The face of this target that the antibody has to hold is awkward chemistry: lysines and an arginine stand close to a tyrosine, leucines and a valine. A binder needs acidic groups to answer the positive charge and flat or greasy side chains to cover the rest, each in its proper place. The target is the HTH-type transcriptional regulator Xre from Clostridia, a member of a family that uses a helix-turn-helix fold to bind DNA. The binder is an antibody Fv, a VH domain paired with a VL domain. Both the structures and the outcomes below are computed, with each candidate judged on its modelled interface; none of it is measured. Residues are numbered sequentially along each chain, not by an antibody scheme.

Target sequence: MVDFGNTLKTLRLYNKMTQAQLAQKLGLTKSVISAYENGLRLPSYDILIHIAKIFKVTTDYLLNVETPNNIDLSGLSAAEKEALLKLIQAMKQKRLCNSEEHY

Starting binder: VH: QVQLVQSGAEVKKPGASVKVSCKASGYNFNKSVFVWVRQAPGQGLEWMGDLAVKFNKVFYSENFKGRVTMTRDTSTSTVYMELSSLRSEDTAVYYCARNNLKLEAIDHWGQGTLVTVSS VL: DIQMTQSPSSLSASVGDRVTITCQASQDIDKYLSWYQQKPGKAPKLLIYYASSLADGVPSRFSGSGSGQDYTLTISSLQPEDFATYYCLQNYDSQSTFGQGTKLEIK

Predicted complex (target, then binder):
């Protein structure tokens, strides 16, 4: 499920920005940022890309689309990396089954 | 139940460093923003900095001239504040706290850690 | 840095009085201000966020108002448990700033 408004608010607050400061960086008004964060309005593709650049995240992250995150695995052994990958696959299989069973 | 439990009181000599820990429980640590605030005896509250856990994003008070370092350990749900080059005026209670993202305000405070700096 | 000046530094009042405490910012902070209560030996407690919104569990006798540079905390009918020190905090820019505090003593 896409929850862009909550994601935007969280990123803004992680960076200690007010809505007005983010609006200034995007060339928008504070009221437009508020509308995005409250789920009343969605950004255009160009604005979405600009937001992603400001916060150094992907557009997939902003849209809460399931994608592999870049996880820093340096310092893990080959066996530990393999175990982690198996856990991730098992969790994905559970989510797929739940989606098919409900509705 | 949000809880912030800080490490115990410390006594330090001038020029030393202190590292205060704050273990968080009862909410999503990775999506949290922590705030460090100190209070010298009989004095007001002084903001020291913020740490956003997800991206390890830190904001330090300029009043400490780079003497403060804030870190986190996601495996133990713990945040740390280290203050170096201690002076007697650094004697204070040091609080960790959580910035509530919904409220955009500090809604939860640790119990405080007394750091005493004396010769 | 944005300077936050609280007034008064201290005051005495009686139970049942209406009390006001002000916070003046050195620039417009667009309501990015919160109010905290601290009793001796205790951690602070959130009262008001975003200038005027009451935090959960806070008695309705507490209220906040203001915009721009000028903000007010009001206690409509003072109670004995309101003896404390009160702080404002601005979160408008990356350098957060507390006011110096207002000590409220009950006669």

In the starting model, acidic binder residues meet the basic ones on the target. VH Asp50 forms a salt bridge with target Lys16, VH Glu104 with target Lys9 and Arg12, and VL Asp30 with target Lys30. Target Tyr14 is covered by VH Val33, Ala52, Lys54 and Phe55, while VH Leu101 rests on target Thr10 and Leu13. VL Tyr32 and Tyr92 sit against target Thr18. Each candidate below changes one residue of the current parent, the best design so far.

The first candidate carries V33K in CDR-H1 of VH. This mutation within the binding region is predicted to strongly disfavor binding to the target, so the parent stays as it is. Val33 lies against target Tyr14, and with Lys33 the model no longer settles on a trustworthy arrangement. A likely reason is that a long, charged chain is a poor replacement for a small, greasy one against an aromatic ring.

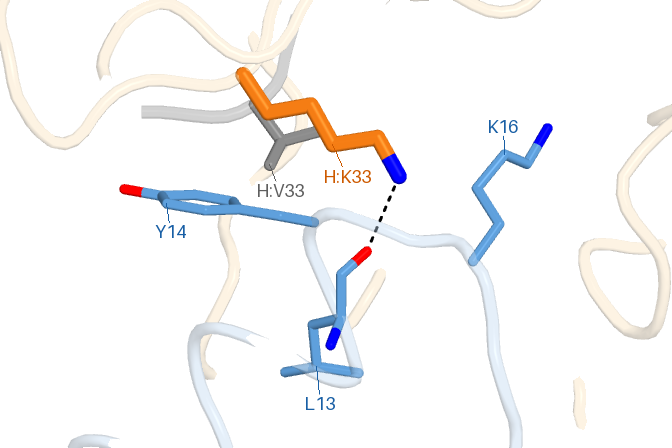
V33K in VH, with the old side chain in gray, the new one in orange and target Leu13, Tyr14 and Lys16 in blue. Throughout, dashed lines are the polar contacts of just the one model drawn; the description keeps to bonds found in a majority of the models.

Next comes N99F in CDR-H3 of VH. According to the prediction, it makes the binder better at holding the target, and the mutation is carried into the new parent. The contacts don't show why. Neither Asn99 nor Phe99 has a lasting contact with the target, and the one listed change elsewhere is a loss, the hydrogen bond from VL Tyr50 to target Lys30.

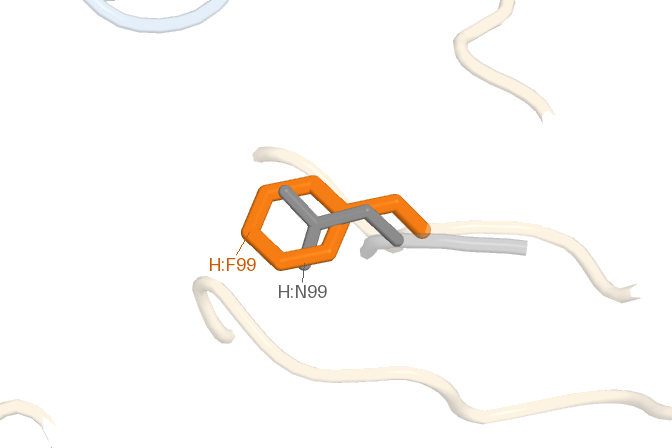
N99F in VH, with no target residue close enough to be drawn.

The following candidate has A52S in CDR-H2 of VH. When introduced into this binder, the mutation is predicted to impair binding severely, and the parent is kept. Ala52 packs against target Tyr14; with Ser52 the model gives no reliable placement of the binder. The swap adds only a hydroxyl, so the inference is that this spot against the tyrosine has little tolerance for extra polarity or bulk.

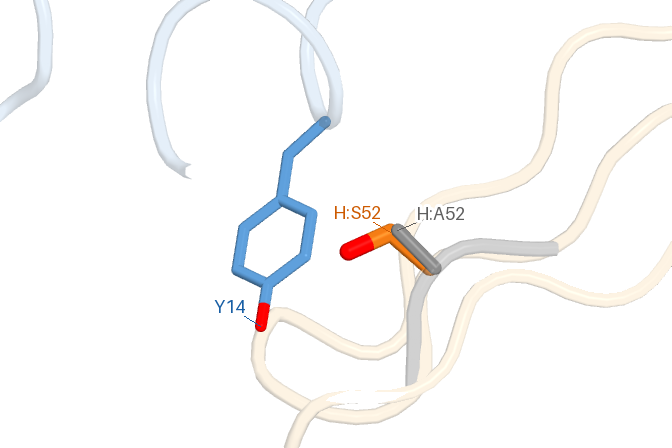
A52S in VH, with the variant laid onto the earlier design's pose beside target Tyr14.

On the light chain, S94T changes a residue in CDR-L3. This mutation within the binding region is predicted to favor binding to the target, and it joins the parent. The backbone of residue 94 hydrogen-bonds to target Lys16 before and after. Ser94 also packs on that lysine, a contact not listed for Thr94 in this model, so the contacts leave the gain unexplained.

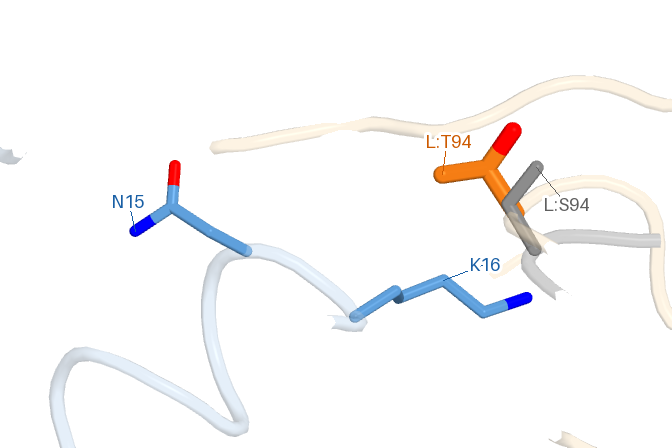
S94T in VL, near target Asn15 and Lys16.

Back in CDR-H2 of VH, the next candidate carries K54E. According to the prediction, this makes the binder better at holding the target, and Glu54 becomes part of the parent. Lys54 only packs on target Tyr14, whereas Glu54 packs on and hydrogen-bonds to both Tyr14 and Tyr61. Around it, VH Lys31 trades its backbone hydrogen bond to Tyr14 for a hydrogen bond to Tyr61, and VH Phe55 gives up target Leu11. The probable benefit is a compact, acidic group that can hydrogen-bond with two tyrosines at once.

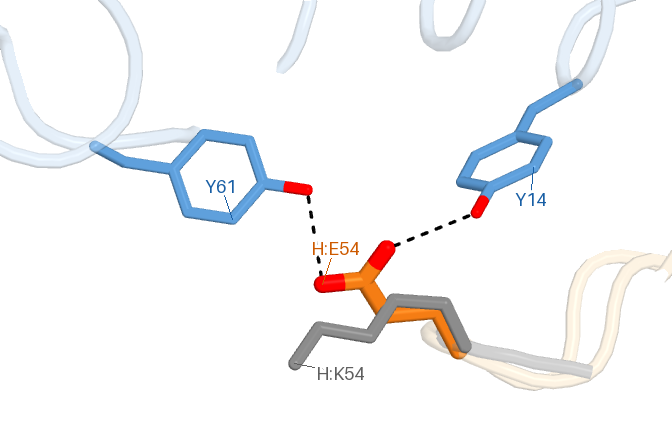
K54E in VH, beside target Tyr14 and Tyr61.

L103I is a subtle change of shape in CDR-H3 of VH. When introduced into this binder, it is predicted to have no real effect on binding, and the parent is unchanged. Neither Leu103 nor Ile103 keeps a lasting contact with the target. Since the two side chains are also alike in size and greasiness, a flat result is unsurprising.

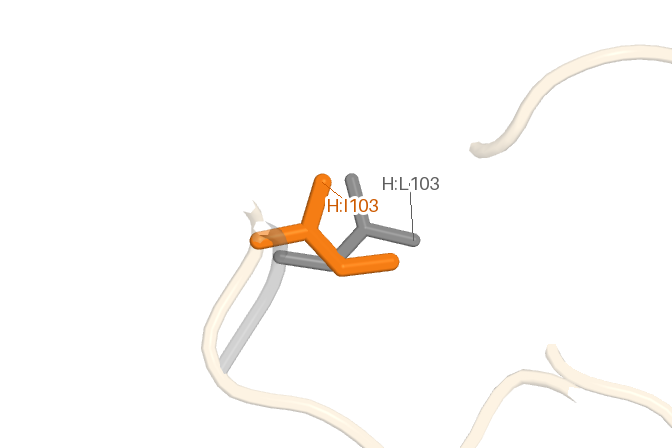
L103I in VH, with no target residue close enough to be drawn.

Another candidate revisits CDR-H3 of VH with F99H. This mutation within the binding region is predicted to strongly disfavor binding to the target, and Phe99 stays. In the current parent, Phe99 just grazes target Leu13; with His99 the model finds no dependable arrangement. Histidine is the more polar ring, which may suit a place beside a leucine poorly, though so light a contact cannot account for much.

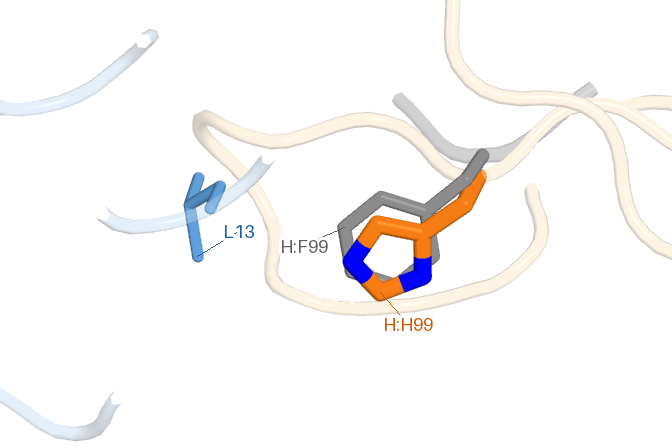
F99H in VH, with the variant laid onto the earlier design's pose near target Leu13.

In CDR-H2 of VH, F59L replaces an aromatic ring with a smaller greasy chain. According to the prediction, it makes the binder far worse at holding the target, so the parent keeps Phe59. That phenylalanine lies against target Asn15 and Lys16, and the model with Leu59 has no convincing pose. The inference is that leucine cannot supply the broad, flat surface that the ring offers to these two residues.

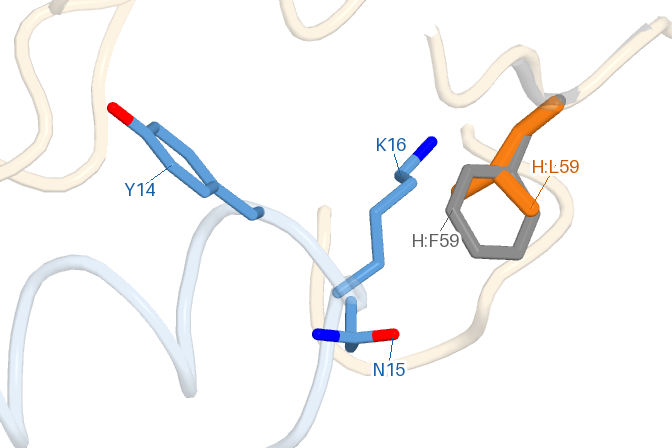
F59L in VH, with the variant laid onto the earlier design's pose near target Tyr14, Asn15 and Lys16.

L101W puts a much larger side chain into CDR-H3 of VH. When introduced into this binder, it is predicted to impair binding heavily, and the parent stands. Leu101 packs on target Thr10 and Leu13, and with Trp101 the modelled complex loses its reliable placement. Bulk is the likely problem, with the large double ring asking for more room than leucine does.

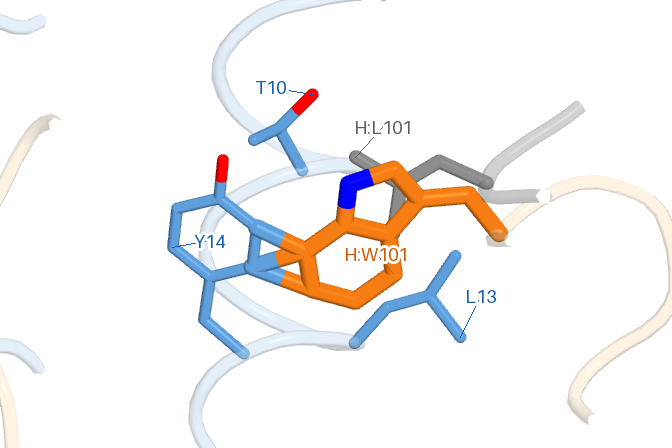
L101W in VH, near target Thr10, Leu13 and Tyr14.

At the same position, L101I keeps the size and rearranges the branching. This mutation within the binding region is predicted to have a neutral influence on binding, and the parent stays with leucine. Ile101 holds on to target Thr10 and Leu13 and adds Lys9, while VH Phe99 now packs on Leu13 too. These extra contacts bring no predicted gain; a greasy side chain of this size seems to be enough.

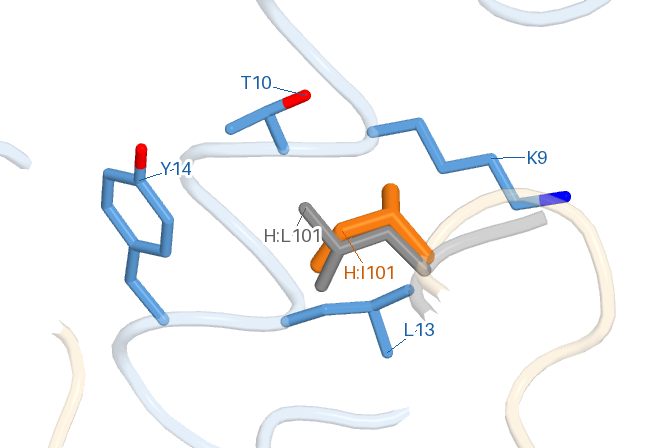
L101I in VH, near target Lys9, Thr10, Leu13 and Tyr14.

D93S removes a negative charge from CDR-L3 of VL. According to the prediction, it makes the binder no better or worse at holding the target, and the parent is unchanged. Both Asp93 and Ser93 make only a glancing contact with target Lys16. At that distance from a firm contact, the charge appears to contribute little.

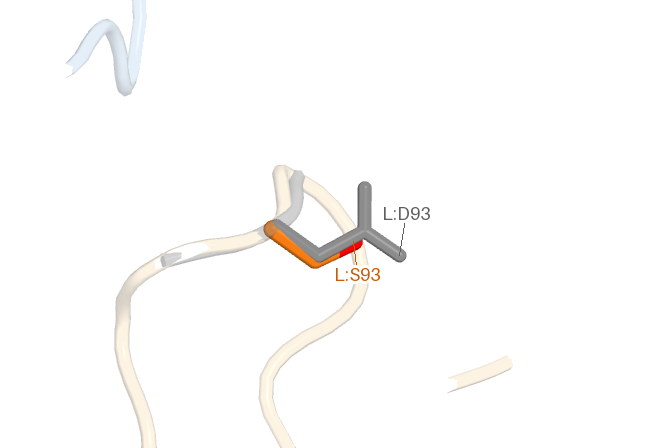
D93S in VL, with no target residue close enough to be drawn.

Y92F, also in CDR-L3 of VL, strips a hydroxyl from an aromatic ring. When introduced into this binder, it is predicted to have no real effect on binding, and the parent keeps Tyr92. The ring packs on target Thr18 in both versions. It is probably the ring that matters here, with the hydroxyl dispensable.

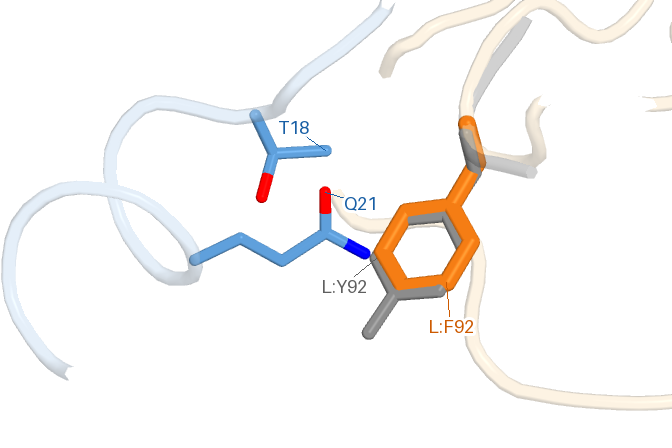
Y92F in VL, near target Thr18 and Gln21.

E54M returns to CDR-H2 of VH and exchanges the acid for a greasy chain of similar length. This mutation within the binding region is predicted to strongly disfavor binding, and Glu54 remains. Met54 still packs on target Tyr14 but loses Tyr61 and both hydrogen bonds. VH Lys31 goes back to its backbone hydrogen bond with Tyr14, and VH Phe55 regains Leu11, as in the model with Lys54. Methionine's side chain cannot replace the acid's hydrogen bonds, which probably explains much of the drop.

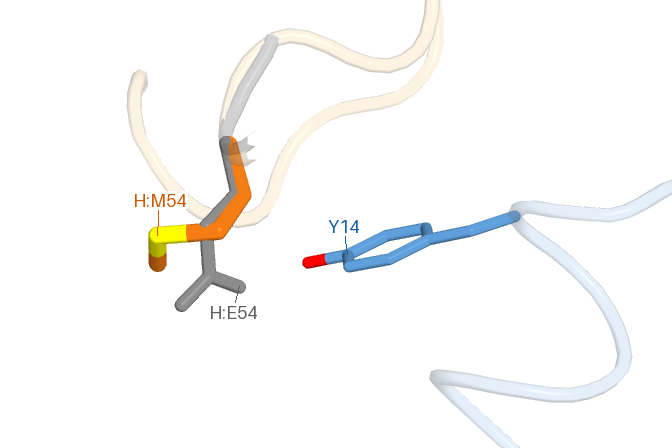
E54M in VH, with the old binder laid onto the new pose near target Tyr14.

Y32S shrinks a residue in CDR-L1 of VL. According to the prediction, it makes the binder worse at holding the target, and Tyr32 is kept. The tyrosine packs on target Thr18 and its side chain hydrogen-bonds to the backbone of target Gln19. Ser32 merely brushes Thr18 and has no bond to Gln19. Serine still has a hydroxyl, so the likely shortfall is reach and surface.

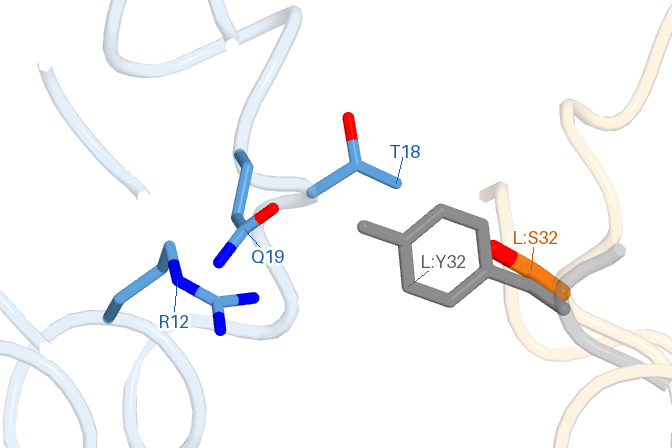
Y32S in VL, near target Arg12, Thr18 and Gln19.

F99P brings a rigid residue into CDR-H3 of VH. When introduced into this binder, it is predicted to impair binding severely, and the parent does not change. The slight touch of Phe99 on target Leu13 disappears, too small a loss to explain the result. Proline restricts the backbone, so a disturbed loop is a possible cause, but the contacts don't show it.

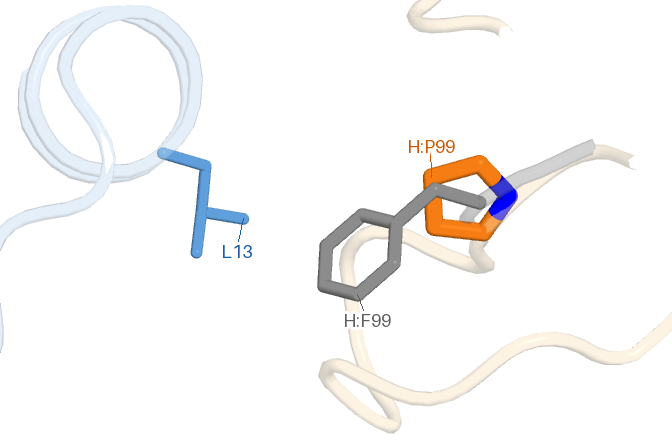
F99P in VH, near target Leu13.

E54R reverses the charge in CDR-H2 of VH. This mutation within the binding region is predicted to strongly disfavor binding to the target, and the parent holds on to Glu54. Arg54 packs on target Tyr14 alone, without either hydrogen bond and without Tyr61. VH Lys31 and Phe55 shift back toward Tyr14 and Leu11, just as they do with Met54. A long, positive side chain seems unable to do the acid's work between the two tyrosines.

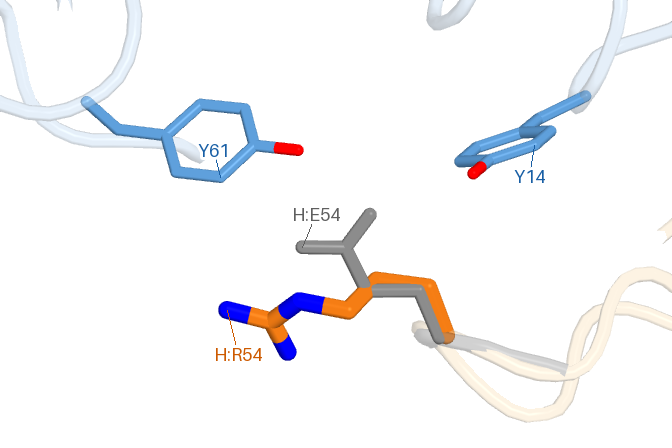
E54R in VH, near target Tyr14 and Tyr61.

F99L stays greasy but gives up the ring in CDR-H3 of VH. According to the prediction, it makes the binder no better or worse at holding the target, and the parent keeps Phe99. Leu99 has no lasting contact, and Phe99 has only its faint one with target Leu13. The aromatic ring itself therefore seems unnecessary here.

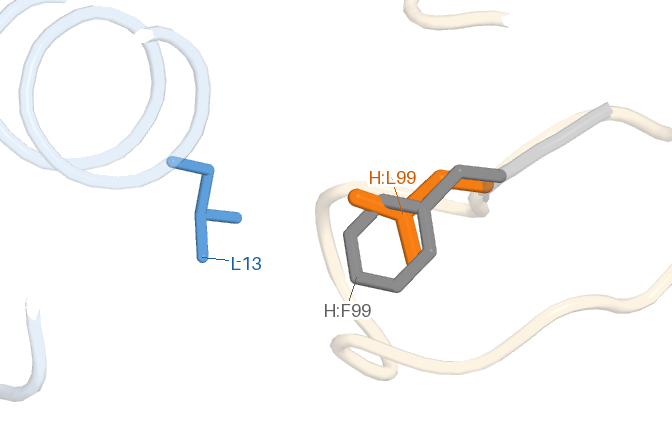
F99L in VH, near target Leu13.

E54Y places an aromatic ring in CDR-H2 of VH. When introduced into this binder, it is predicted to impair binding to the target, and the parent is retained. Tyr54 still packs on both target Tyr14 and Tyr61, but the two hydrogen bonds are gone, as is the one from VH Lys31 to Tyr61. Since the packing survives, the missing hydrogen bonds are the likelier reason for the decline.

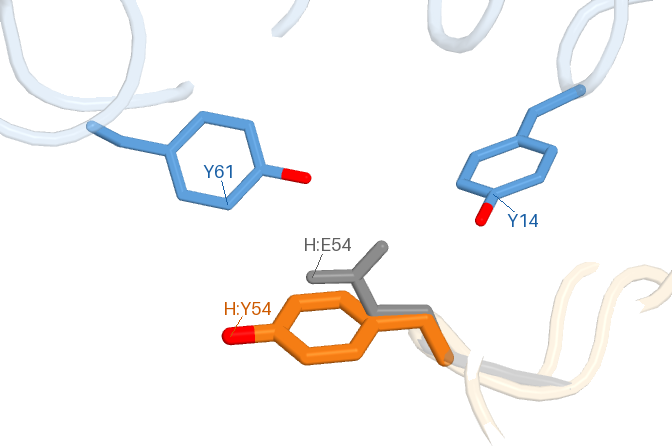
E54Y in VH, with the old binder laid onto the new pose near target Tyr14 and Tyr61.

The best design overall is therefore the parent carrying N99F and K54E in VH and S94T in VL. It is predicted to be far better than the starting binder, with a confident modelled interface.

Final binder: VH: QVQLVQSGAEVKKPGASVKVSCKASGYNFNKSVFVWVRQAPGQGLEWMGDLAVEFNKVFYSENFKGRVTMTRDTSTSTVYMELSSLRSEDTAVYYCARFNLKLEAIDHWGQGTLVTVSS VL: DIQMTQSPSSLSASVGDRVTITCQASQDIDKYLSWYQQKPGKAPKLLIYYASSLADGVPSRFSGSGSGQDYTLTISSLQPEDFATYYCLQNYDTQSTFGQGTKLEIK

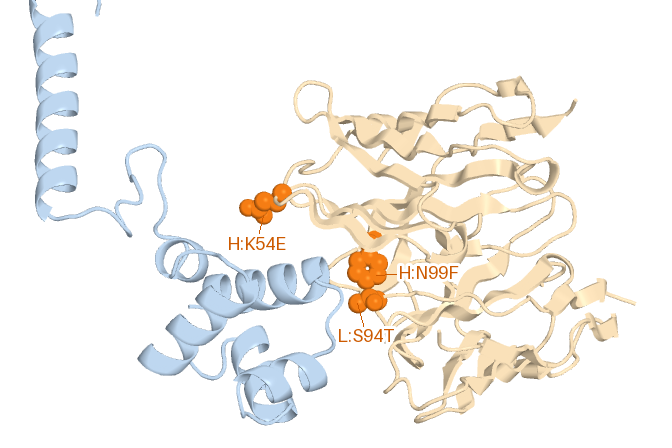
The whole final complex, with the target in pale blue, the binder in pale orange and the side chains that differ from the start as orange spheres.

What the predictions favor for this target is a binder that matches each patch with its own kind of side chain. The clearest lesson is at VH 54, where glutamate between target Tyr14 and Tyr61 comes out ahead of lysine, methionine, arginine and tyrosine. Packing alone does not replace its hydrogen bonds. Close by, against Tyr14, the models favor small, nonpolar residues: valine over lysine at VH 33, and alanine over serine at VH 52, each on the evidence of a single swap.

VH 59 calls for an aromatic ring over target Asn15 and Lys16, since leucine fares far worse. VH 101 wants a mid-sized greasy side chain on Thr10 and Leu13; leucine and isoleucine do equally well, and tryptophan is one to avoid. At VH 99, phenylalanine and leucine are equivalent, while histidine and proline are strongly disfavored, and asparagine gives way to phenylalanine in the earlier parent. With so little contact there, the reason remains open.

On the light chain, VL 32 favors tyrosine, which reaches Thr18 and Gln19 where serine does not. VL 92 is content with either tyrosine or phenylalanine on Thr18. Threonine is preferred to serine at VL 94, for no clear reason, and VL 93 and VH 103 tolerate the one change tried at each.

The salt bridges from VH Asp50, VH Glu104 and VL Asp30 to the target's basic residues persist in the final model. They look worth keeping, but no candidate tests them. Nor is negative charge useful everywhere: removing it at VL 93 costs nothing in the prediction. What seems to count is an acid placed where it makes a firm contact.